Interviewer: What chemical problem does this site on restriction endonuclease subunit S, a bacterial protein, pose?

Designer: It is mostly helical, with leucines, isoleucines and tyrosines lying among lysines and asparagines. A binder has to cover greasy surface while accommodating the polar groups beside it. All structures and binding outcomes here are computed, not measured.

Interviewer: The target sequence is MLIQKFTTLFKDVTRQGTKIPKEEYLTHGKNIIIDQGQDIIAGYTNCEDGIFKKIPAIVFGDHTRIIKYVDTPFFLGADGVKVLKCTDKNANYRYLYYALKNAHIPNTGYNRHFKWLKEITINYPDKNKQNDIVNILDKLEYI

The starting design, a 63-residue minibinder, is MSRFIELVREELFEILQEGDVAEIRRRFEGILEEARRLSPEDITEEEFERFKERMLADVAGLR

The predicted pose of the binder on its target:
Amino acid sequence: MLIQKFTTLFKDVTRQGTKIPKEEYLTHGKNIIIDQGQDIIAGYTNCEDGIFKKIPAIVFGDHTRIIKYVDTPFFLGADGVKVLKCTDKNANYRYLYYALKNAHIPNTGYNRHFKWLKEITINYPDKNKQNDIVNILDKLEYI
Amino acid sequence: MSRFIELVREELFEILQEGDVAEIRRRFEGILEEARRLSPEDITEEEFERFKERMLADVAGLR
Repeated sequence: MLIQKFTTLFKDVTRQGTKIPKEEYLTHGKNIIIDQGQDIIAGYTNCEDGIFKKIPAIVFGDHTRIIKYVDTPFFLGADGVKVLKCTDKNANYRYLYYALKNAHIPNTGYNRHFKWLKEITINYPDKNKQNDIVNILDKLEYI
Repeated sequence: MSRFIELVREELFEILQEGDVAEIRRRFEGILEEARRLSPEDITEEEFERFKERMLADVAGLR
């Protein structure tokens, strides 16, 4: 089947991560912090307990609708972060990243948007097609 | 990421879902030209022609 519901493909595993208060962010440190902002890495912490290790993962910004692909263990920003894992154990997370970035989530201003994400459908072709798409799209980042 | 690249990525994701490689290639050229037109400050003519040549070769390699 080429079309899947978001809720069939993804689990919200945010509670498995550990949040770092914004006032504690460092400009460099041992471990990265991922939040809902524009920068891929929001800051750093030297905290070690509770790091999220189930990588790769997708991070969704509930207020910002920003999608991030994260393949390094990380801590969470204090607010608005949703951490997503795929139910397919053999998932291509680069494909999932591109598919979610192309989702047309309504922008309702400064509001929570995860509820709208849960209502979308996702093109989920076979893995060979997914790999072909990723191979092309990943090359856009080498310009 | 530049606006040019974002526009290309968005449209290319959609057309790559199709199975007809010849149609993909034809539409991709149109996508590249439109993205350049909408984002003229993001890429020079020389950079665009190099990018276009590379990307069309990559798309031509699809099965």

How do they meet?

Designer: The binder's first helix lies across target residues including Tyr95, Tyr98, Asn102, Ile133, Leu137 and Leu140. Its third helix covers target Ile136, Lys139, Leu140 and Ile143. Every swap is in the binder, and each mutant is compared with the template, the best design so far.

Interviewer: Choose a label for Phe13Ser with Gly19Asp: beneficial, detrimental or neutral.

Designer: Detrimental, by prediction. Phe13, in the first helix, rests against target Tyr95, Tyr98, Ala99, Asn102, Ile133 and Leu137. Serine reaches only Asn102, and neighbouring hydrogen bonds to that residue disappear. Asp19, in a loop, just grazes target Met1. Losing the ring is the likelier cause, though the swaps come together.

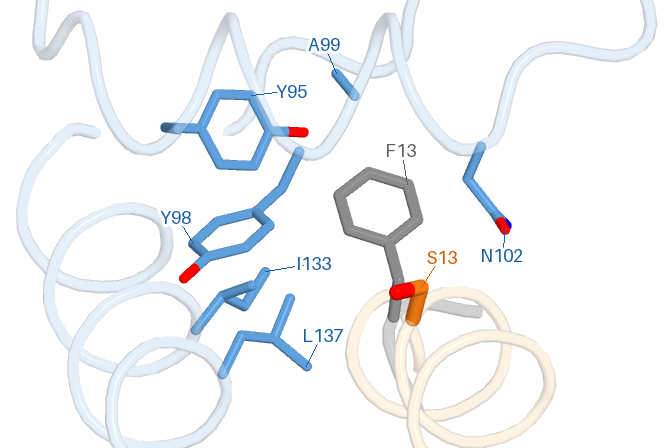
Phe13Ser near target Tyr95, Tyr98 and Asn102, with the old side chain gray, the new one orange and target residues blue. Throughout, dashed lines are the polar contacts of just the one model drawn; the description keeps to bonds found in a majority of the models.

Interviewer: Does Glu6Tyr with Glu14Met favour binding or disfavour it?

Designer: The prediction disfavours it. Glu14 hydrogen-bonds to target Asn102, whereas methionine only brushes it, and binder residues 9 and 10 lose their bonds there too. Position 6 stays marginal with either side chain. Asn102 seems to need polar partners.

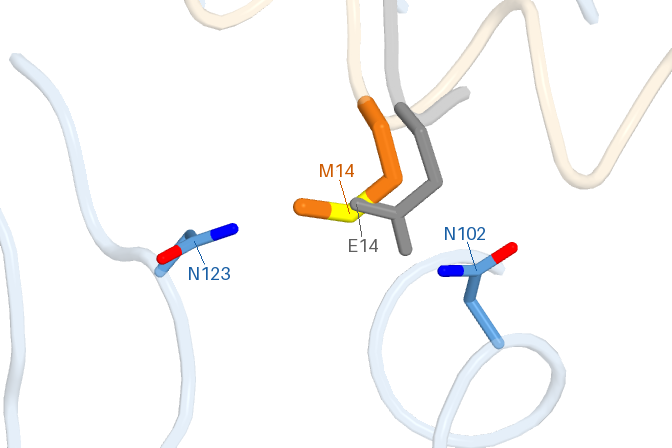
Glu14Met beside target Asn102 and Asn123.

Interviewer: Is the mutant with Leu16Tyr and Leu62Tyr going to bind worse?

Designer: Yes, it is predicted to. Leu16 lies against target Ile133 and Ile136, and Leu62, at the end of the third helix, against Asp132 and Ile136. Both tyrosines hydrogen-bond to the target backbone, but Tyr16 leaves Ile136, and binder Leu12 and Phe13 lose some packing. The new bonds may not repay the disturbed hydrophobic fit.

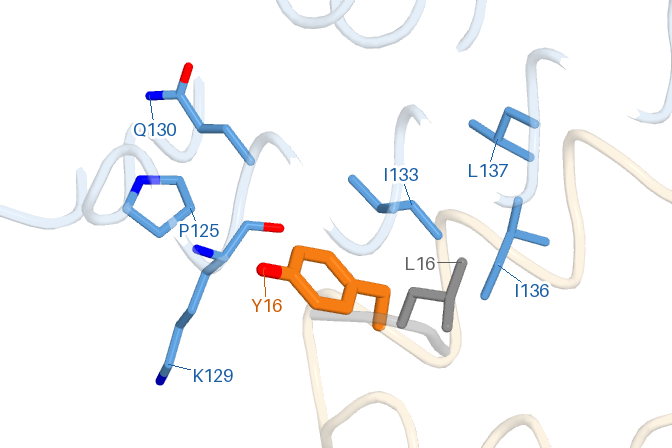
Leu16Tyr among target Lys129, Ile133 and Ile136.

Interviewer: Does Phe13Met with Leu16Phe make a better binder than the template?

Designer: No, a poorer one in the model. Met13 keeps part of the ring's footprint but misses target Tyr95 and Ile133. Phe16 touches both, yet gives up Ile136 as it reaches toward Pro125. Binder residues 9 and 10 also lose hydrogen bonds to Asn102. Merely staying hydrophobic appears insufficient.

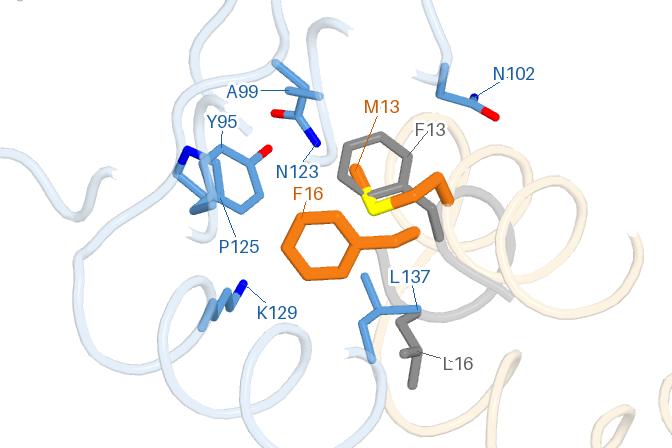
Phe13Met and Leu16Phe near target Tyr95, Asn102, Pro125 and Leu137.

Interviewer: Could Asp58Gln with Val59Ala weaken the interaction?

Designer: Yes, it is expected to weaken it greatly. Asp58, in the third helix, forms a salt bridge with target Lys139. Neutral glutamine still touches the lysine but cannot pair with its charge. Ala59 loses valine's faint contact with target Ile136. I suspect the salt bridge, without being able to separate the two.

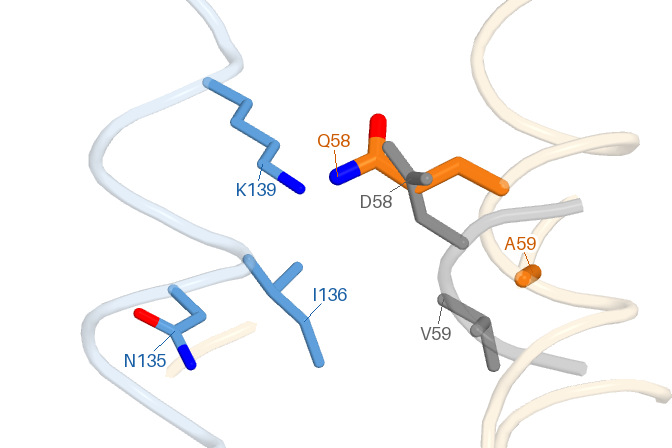
Asp58Gln and Val59Ala near target Asn135, Ile136 and Lys139.

Interviewer: How would you label Glu10Arg with Gly19Asp?

Designer: Beneficial, as computed, and this becomes the template. The contacts don't explain it: position 10 keeps its backbone hydrogen bond to target Asn102, and position 19 still only skims Lys129. Arginine offers a long hydrogen-bond donor and aspartate a charge opposite to the lysine's, so either might help.

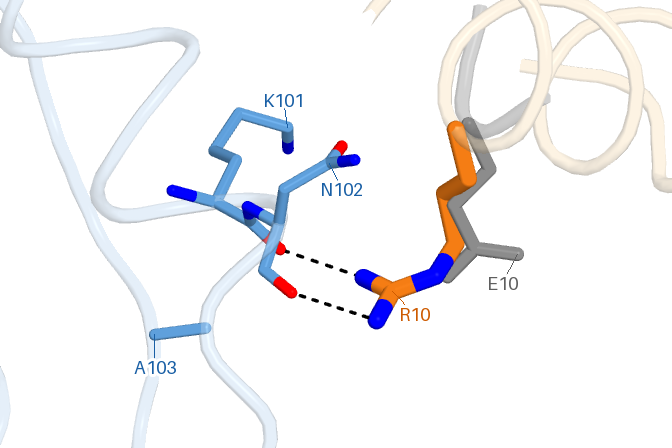
Glu10Arg beside target Lys101, Asn102 and Ala103.

Interviewer: Is binding favoured or disfavoured by Ile5Asp with Gln17Tyr?

Designer: Strongly disfavoured, in the prediction. Ile5, early in the first helix, touches target Ile143, while aspartate makes no lasting contact. Tyr17 keeps glutamine's hydrogen bond to target Tyr95 and spreads onto Pro125 and Ile133, but binder Arg9 leaves Tyr98 and Lys101. Putting a charge in a greasy position may cost more than the ring adds.

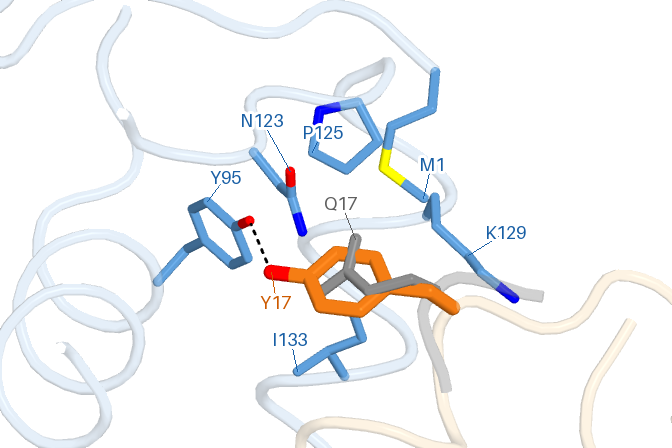
Gln17Tyr among target Tyr95, Asn123, Pro125 and Ile133.

Interviewer: Will Gln17Arg with Met55Leu bind worse?

Designer: Yes, far worse by prediction. Arg17 still meets target Asn123 but loses the hydrogen bond to Tyr95. Leu55, in the third helix, touches target Leu140 just as methionine does. The missing bond is the visible difference, though leucine's branched shape could matter too.

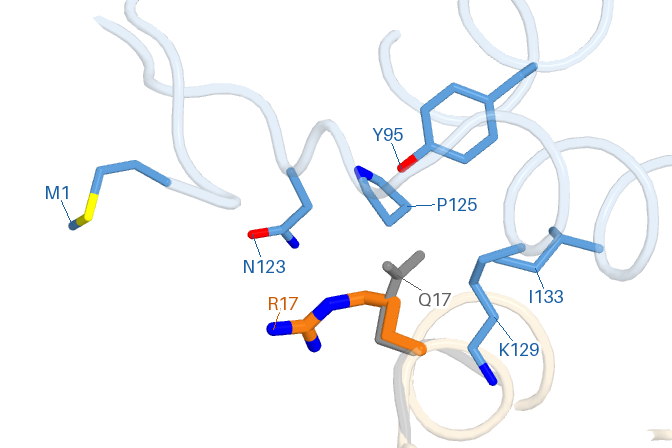
Gln17Arg near target Tyr95 and Asn123.

Interviewer: Does Leu12Glu with Leu16Pro improve on the template?

Designer: No, it is predicted to be far poorer, and the model cannot place it reliably. These leucines cover target Ile133, Ile136 and Leu137. Glutamate would bring charge into that greasy patch, and proline lacks the backbone NH that a helix uses. Either could be disruptive.

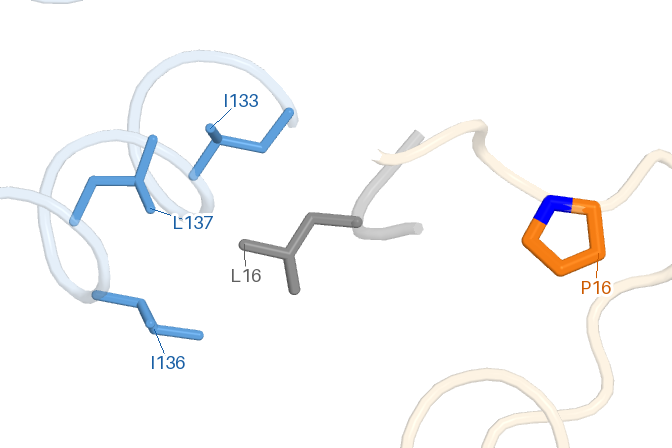
Leu16Pro, laid onto the template's pose, beside target Ile133, Ile136 and Leu137.

Interviewer: Might Phe13Tyr with Glu41Pro weaken the interaction?

Designer: Unlikely; it is predicted to strengthen it, and both swaps enter the template. Tyr13 keeps most of phenylalanine's packing, loses target Ile133 and adds a hydrogen bond to Tyr95. Binder Phe4 and Ile43 now reach target Ile143, and Leu16 reaches Leu137. The hydroxyl is an attractive explanation, but Pro41, away from the target, could help by stiffening its loop.

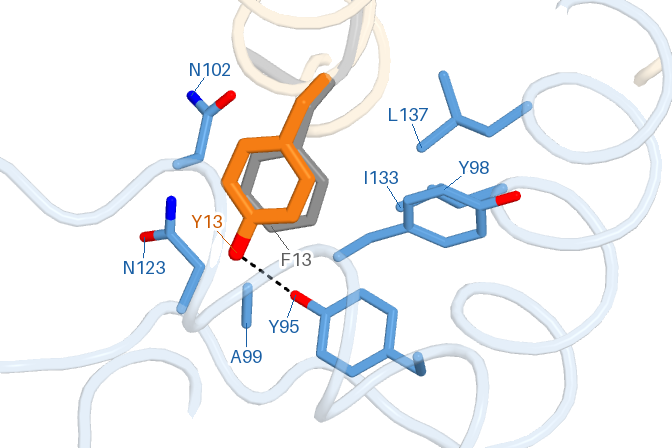
Phe13Tyr among target Tyr95, Tyr98, Asn102 and Leu137.

Interviewer: Is Gln17Ile with Ile31Phe beneficial, detrimental or neutral?

Designer: Highly detrimental, the model says. Isoleucine stays against target Asn123, but its side chain cannot hydrogen-bond to Tyr95. Position 31, in the second helix, has no stable target contact either way, though a ring could crowd the fold. The Tyr17 mutant keeps the Tyr95 bond and also fares badly, so that bond alone guarantees nothing.

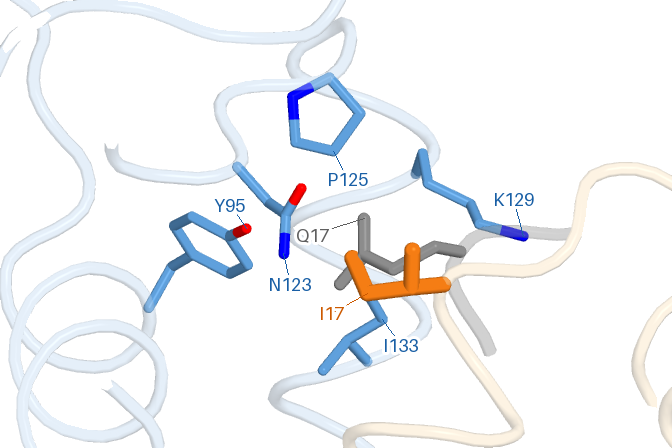
Gln17Ile near target Tyr95, Asn123 and Pro125.

Interviewer: Does Leu16Gln with Phe51Tyr favour binding?

Designer: It heavily disfavours predicted binding, and no trustworthy arrangement emerges. Leu16 covers target Ile133, Ile136 and Leu137, while Phe51, in the third helix, covers Leu140 and Ile143. Both swaps put polar groups where hydrocarbon meets hydrocarbon, plausibly with no partner to replace water.

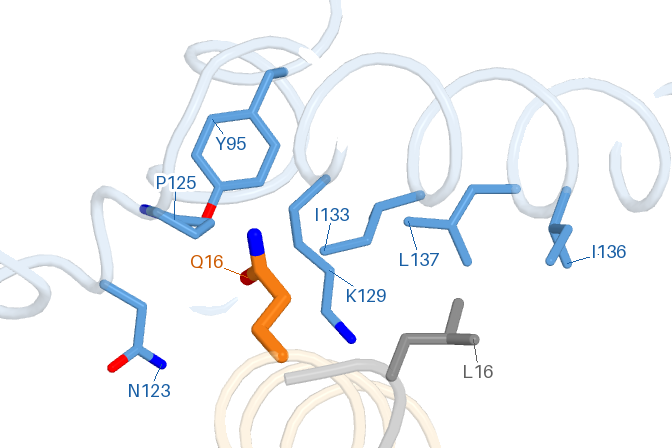
Leu16Gln, laid onto the template's pose, near target Lys129, Ile133, Ile136 and Leu137.

Interviewer: Is Arg10Glu with Met55Phe going to bind worse?

Designer: Yes, much worse, as modelled. In this template Arg10 hydrogen-bonds to the backbone of target Lys101 and Asn102. Glutamate cannot donate to carbonyls and hardly reaches Asn102. Phe55 keeps methionine's contacts with target Ile136, Lys139 and Leu140 and adds Ile143, but binder Ile43 loses its own contact there. This supports a role for Arg10, although the ring may share the blame.

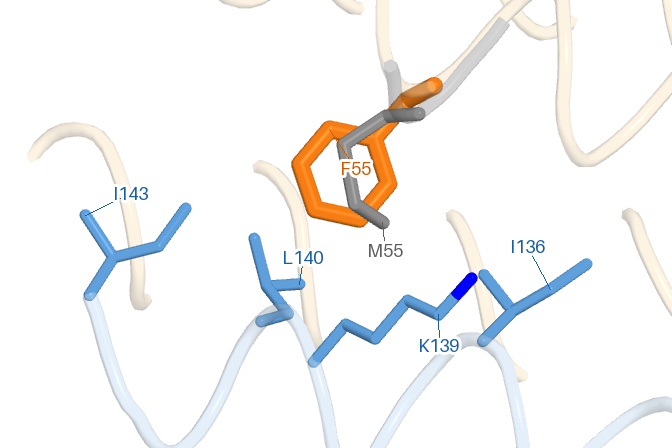
Met55Phe against target Ile136, Lys139, Leu140 and Ile143.

Interviewer: Is the mutant with Met1Tyr and Phe51Val the better binder?

Designer: No, it is computed to be poorer. Binder position 1 has no persistent target contact before or after. Val51 keeps target Ile143 but falls short of Leu140, and binder Leu12 loses Ile136. Valine is probably too small to span this patch.

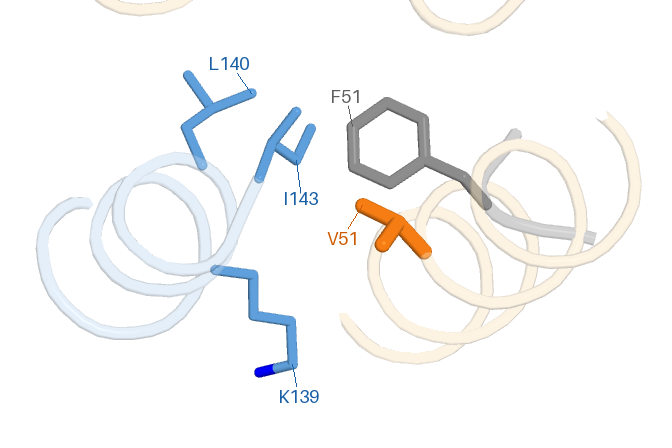
Phe51Val near target Lys139, Leu140 and Ile143.

Interviewer: Could Asp19Asn with Met55Gln weaken the interaction?

Designer: Yes, the predicted weakening is large. Asp19 forms a salt bridge with target Lys129 in this template, and neutral asparagine only grazes it. Gln55 keeps target Leu140 but loses Ile136 and Lys139, and binder Asp58 stops packing against Lys139. Lost charge pairing and lost hydrophobic cover may both contribute.

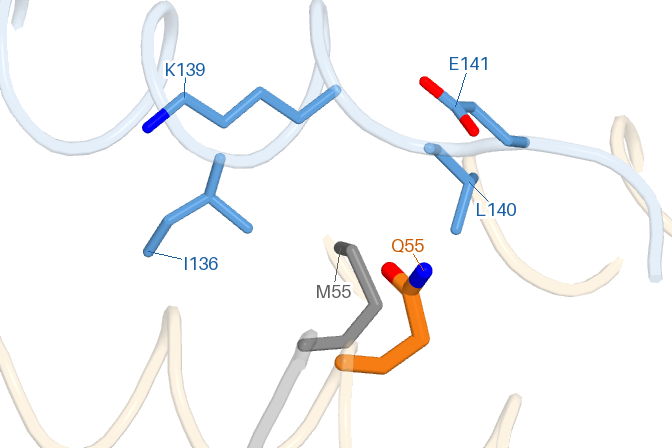
Met55Gln near target Ile136, Lys139 and Leu140.

Interviewer: Which label fits Arg9Leu with Arg10Lys?

Designer: Severely detrimental, by prediction, and the binder shifts on the target. Arg9 lies along target Tyr98, Lys101 and Leu140 and hydrogen-bonds to Asn102. Leucine removes the like-charge encounter with Lys101 but also that bond. Lys10 keeps the positive charge yet loses arginine's bonds to the target backbone. Arginine's broad hydrogen-bonding group seems to matter beyond its charge.

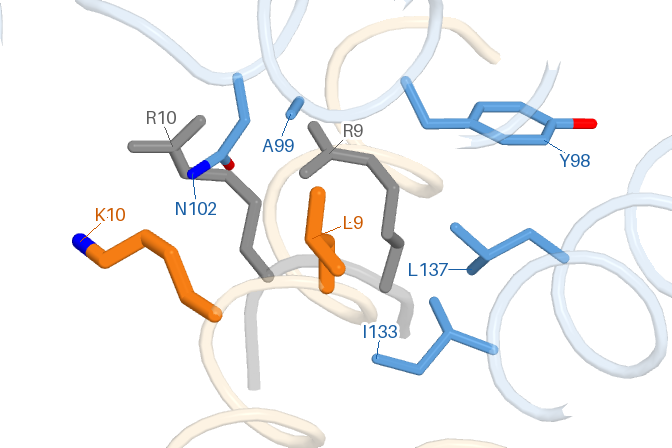
Arg9Leu and Arg10Lys, with the old binder laid onto the new pose, near target Tyr98, Asn102 and Leu137.

Interviewer: Does Arg25Glu with Phe28Leu favour binding or disfavour it?

Designer: It favours predicted binding, so both swaps are carried forward. Neither position, in the second helix, holds a contact with the target, and binder Met55 even loses target Ile136 and Lys139. The contacts leave this gain unexplained; an effect on the binder's own fold is only a guess.

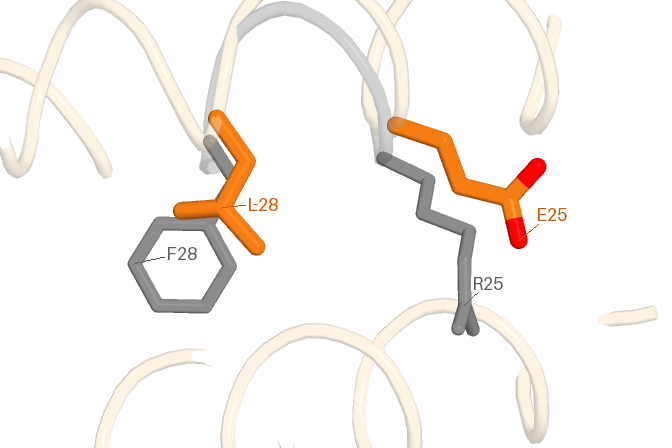
Arg25Glu and Phe28Leu, with no target residue close enough to be drawn.

Interviewer: Will Val8Phe with Tyr13Ala bind worse?

Designer: Yes, the prediction is worse. Phe8 touches target Leu140, as valine does. Ala13 retains only Asn102, giving up the hydrogen bond to target Tyr95 and the ring's broad packing. Binder Arg9 and Arg10 lose hydrogen bonds too. As with serine, a small residue at 13 appears to leave its neighbours unsupported.

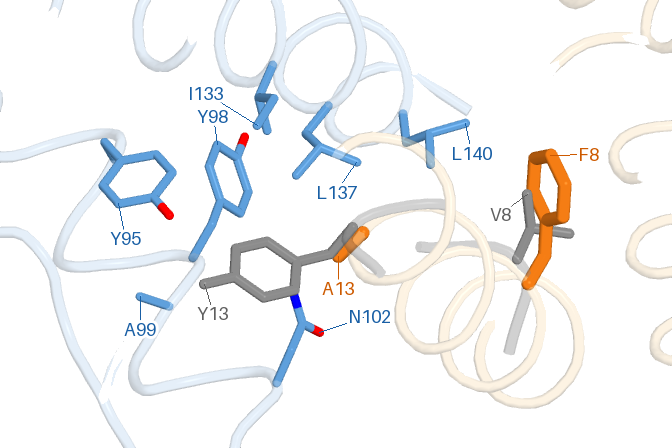
Tyr13Ala and Val8Phe near target Tyr95, Asn102, Leu137 and Leu140.

Interviewer: Which design is best overall?

Designer: The one carrying Glu10Arg, Phe13Tyr, Gly19Asp, Arg25Glu, Phe28Leu and Glu41Pro. It is predicted to bind far better than the starting design, with a confidently modelled interface.

Its sequence is MSRFIELVRRELYEILQEDDVAEIERRLEGILEEARRLSPPDITEEEFERFKERMLADVAGLR

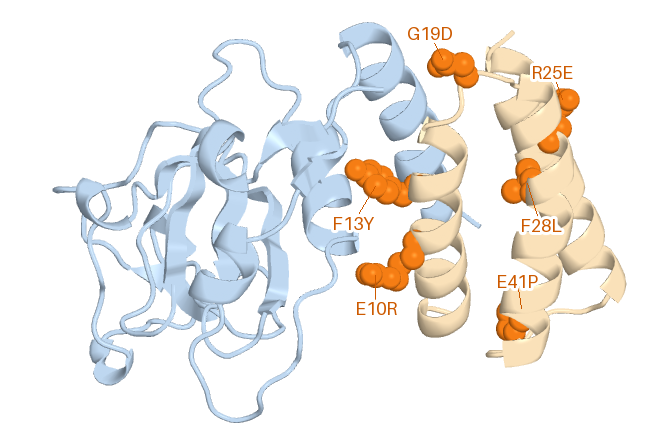
The whole final complex, with the target pale blue, the binder pale orange and side chains that differ from the start as orange spheres.

Interviewer: What does this target want from a binder?

Designer: The predictions favour an aromatic ring at binder position 13, with tyrosine able to bond to target Tyr95, and leucines at 12 and 16 over the patch formed by target Ile133, Ile136 and Leu137. Binder Ile5, Val8, Phe51 and Met55 cover the region of target Leu140 and Ile143, and Leu62 covers Ile136.

Around that greasy strip, they favour specific polar partners: binder Arg9, Arg10 and Glu14 for target Asn102, Gln17 for Tyr95, and Asp58 for Lys139. An acid at binder position 19 may also suit target Lys129.

They argue against shrinking binder positions 13 or 51, putting charged or amide side chains into the strip, placing a ring or proline at 16, and replacing Gln17 or Met55. Extra contacts from a bulkier residue are no assurance of a gain. Because every mutant carries two swaps, each preference for a single position remains an inference.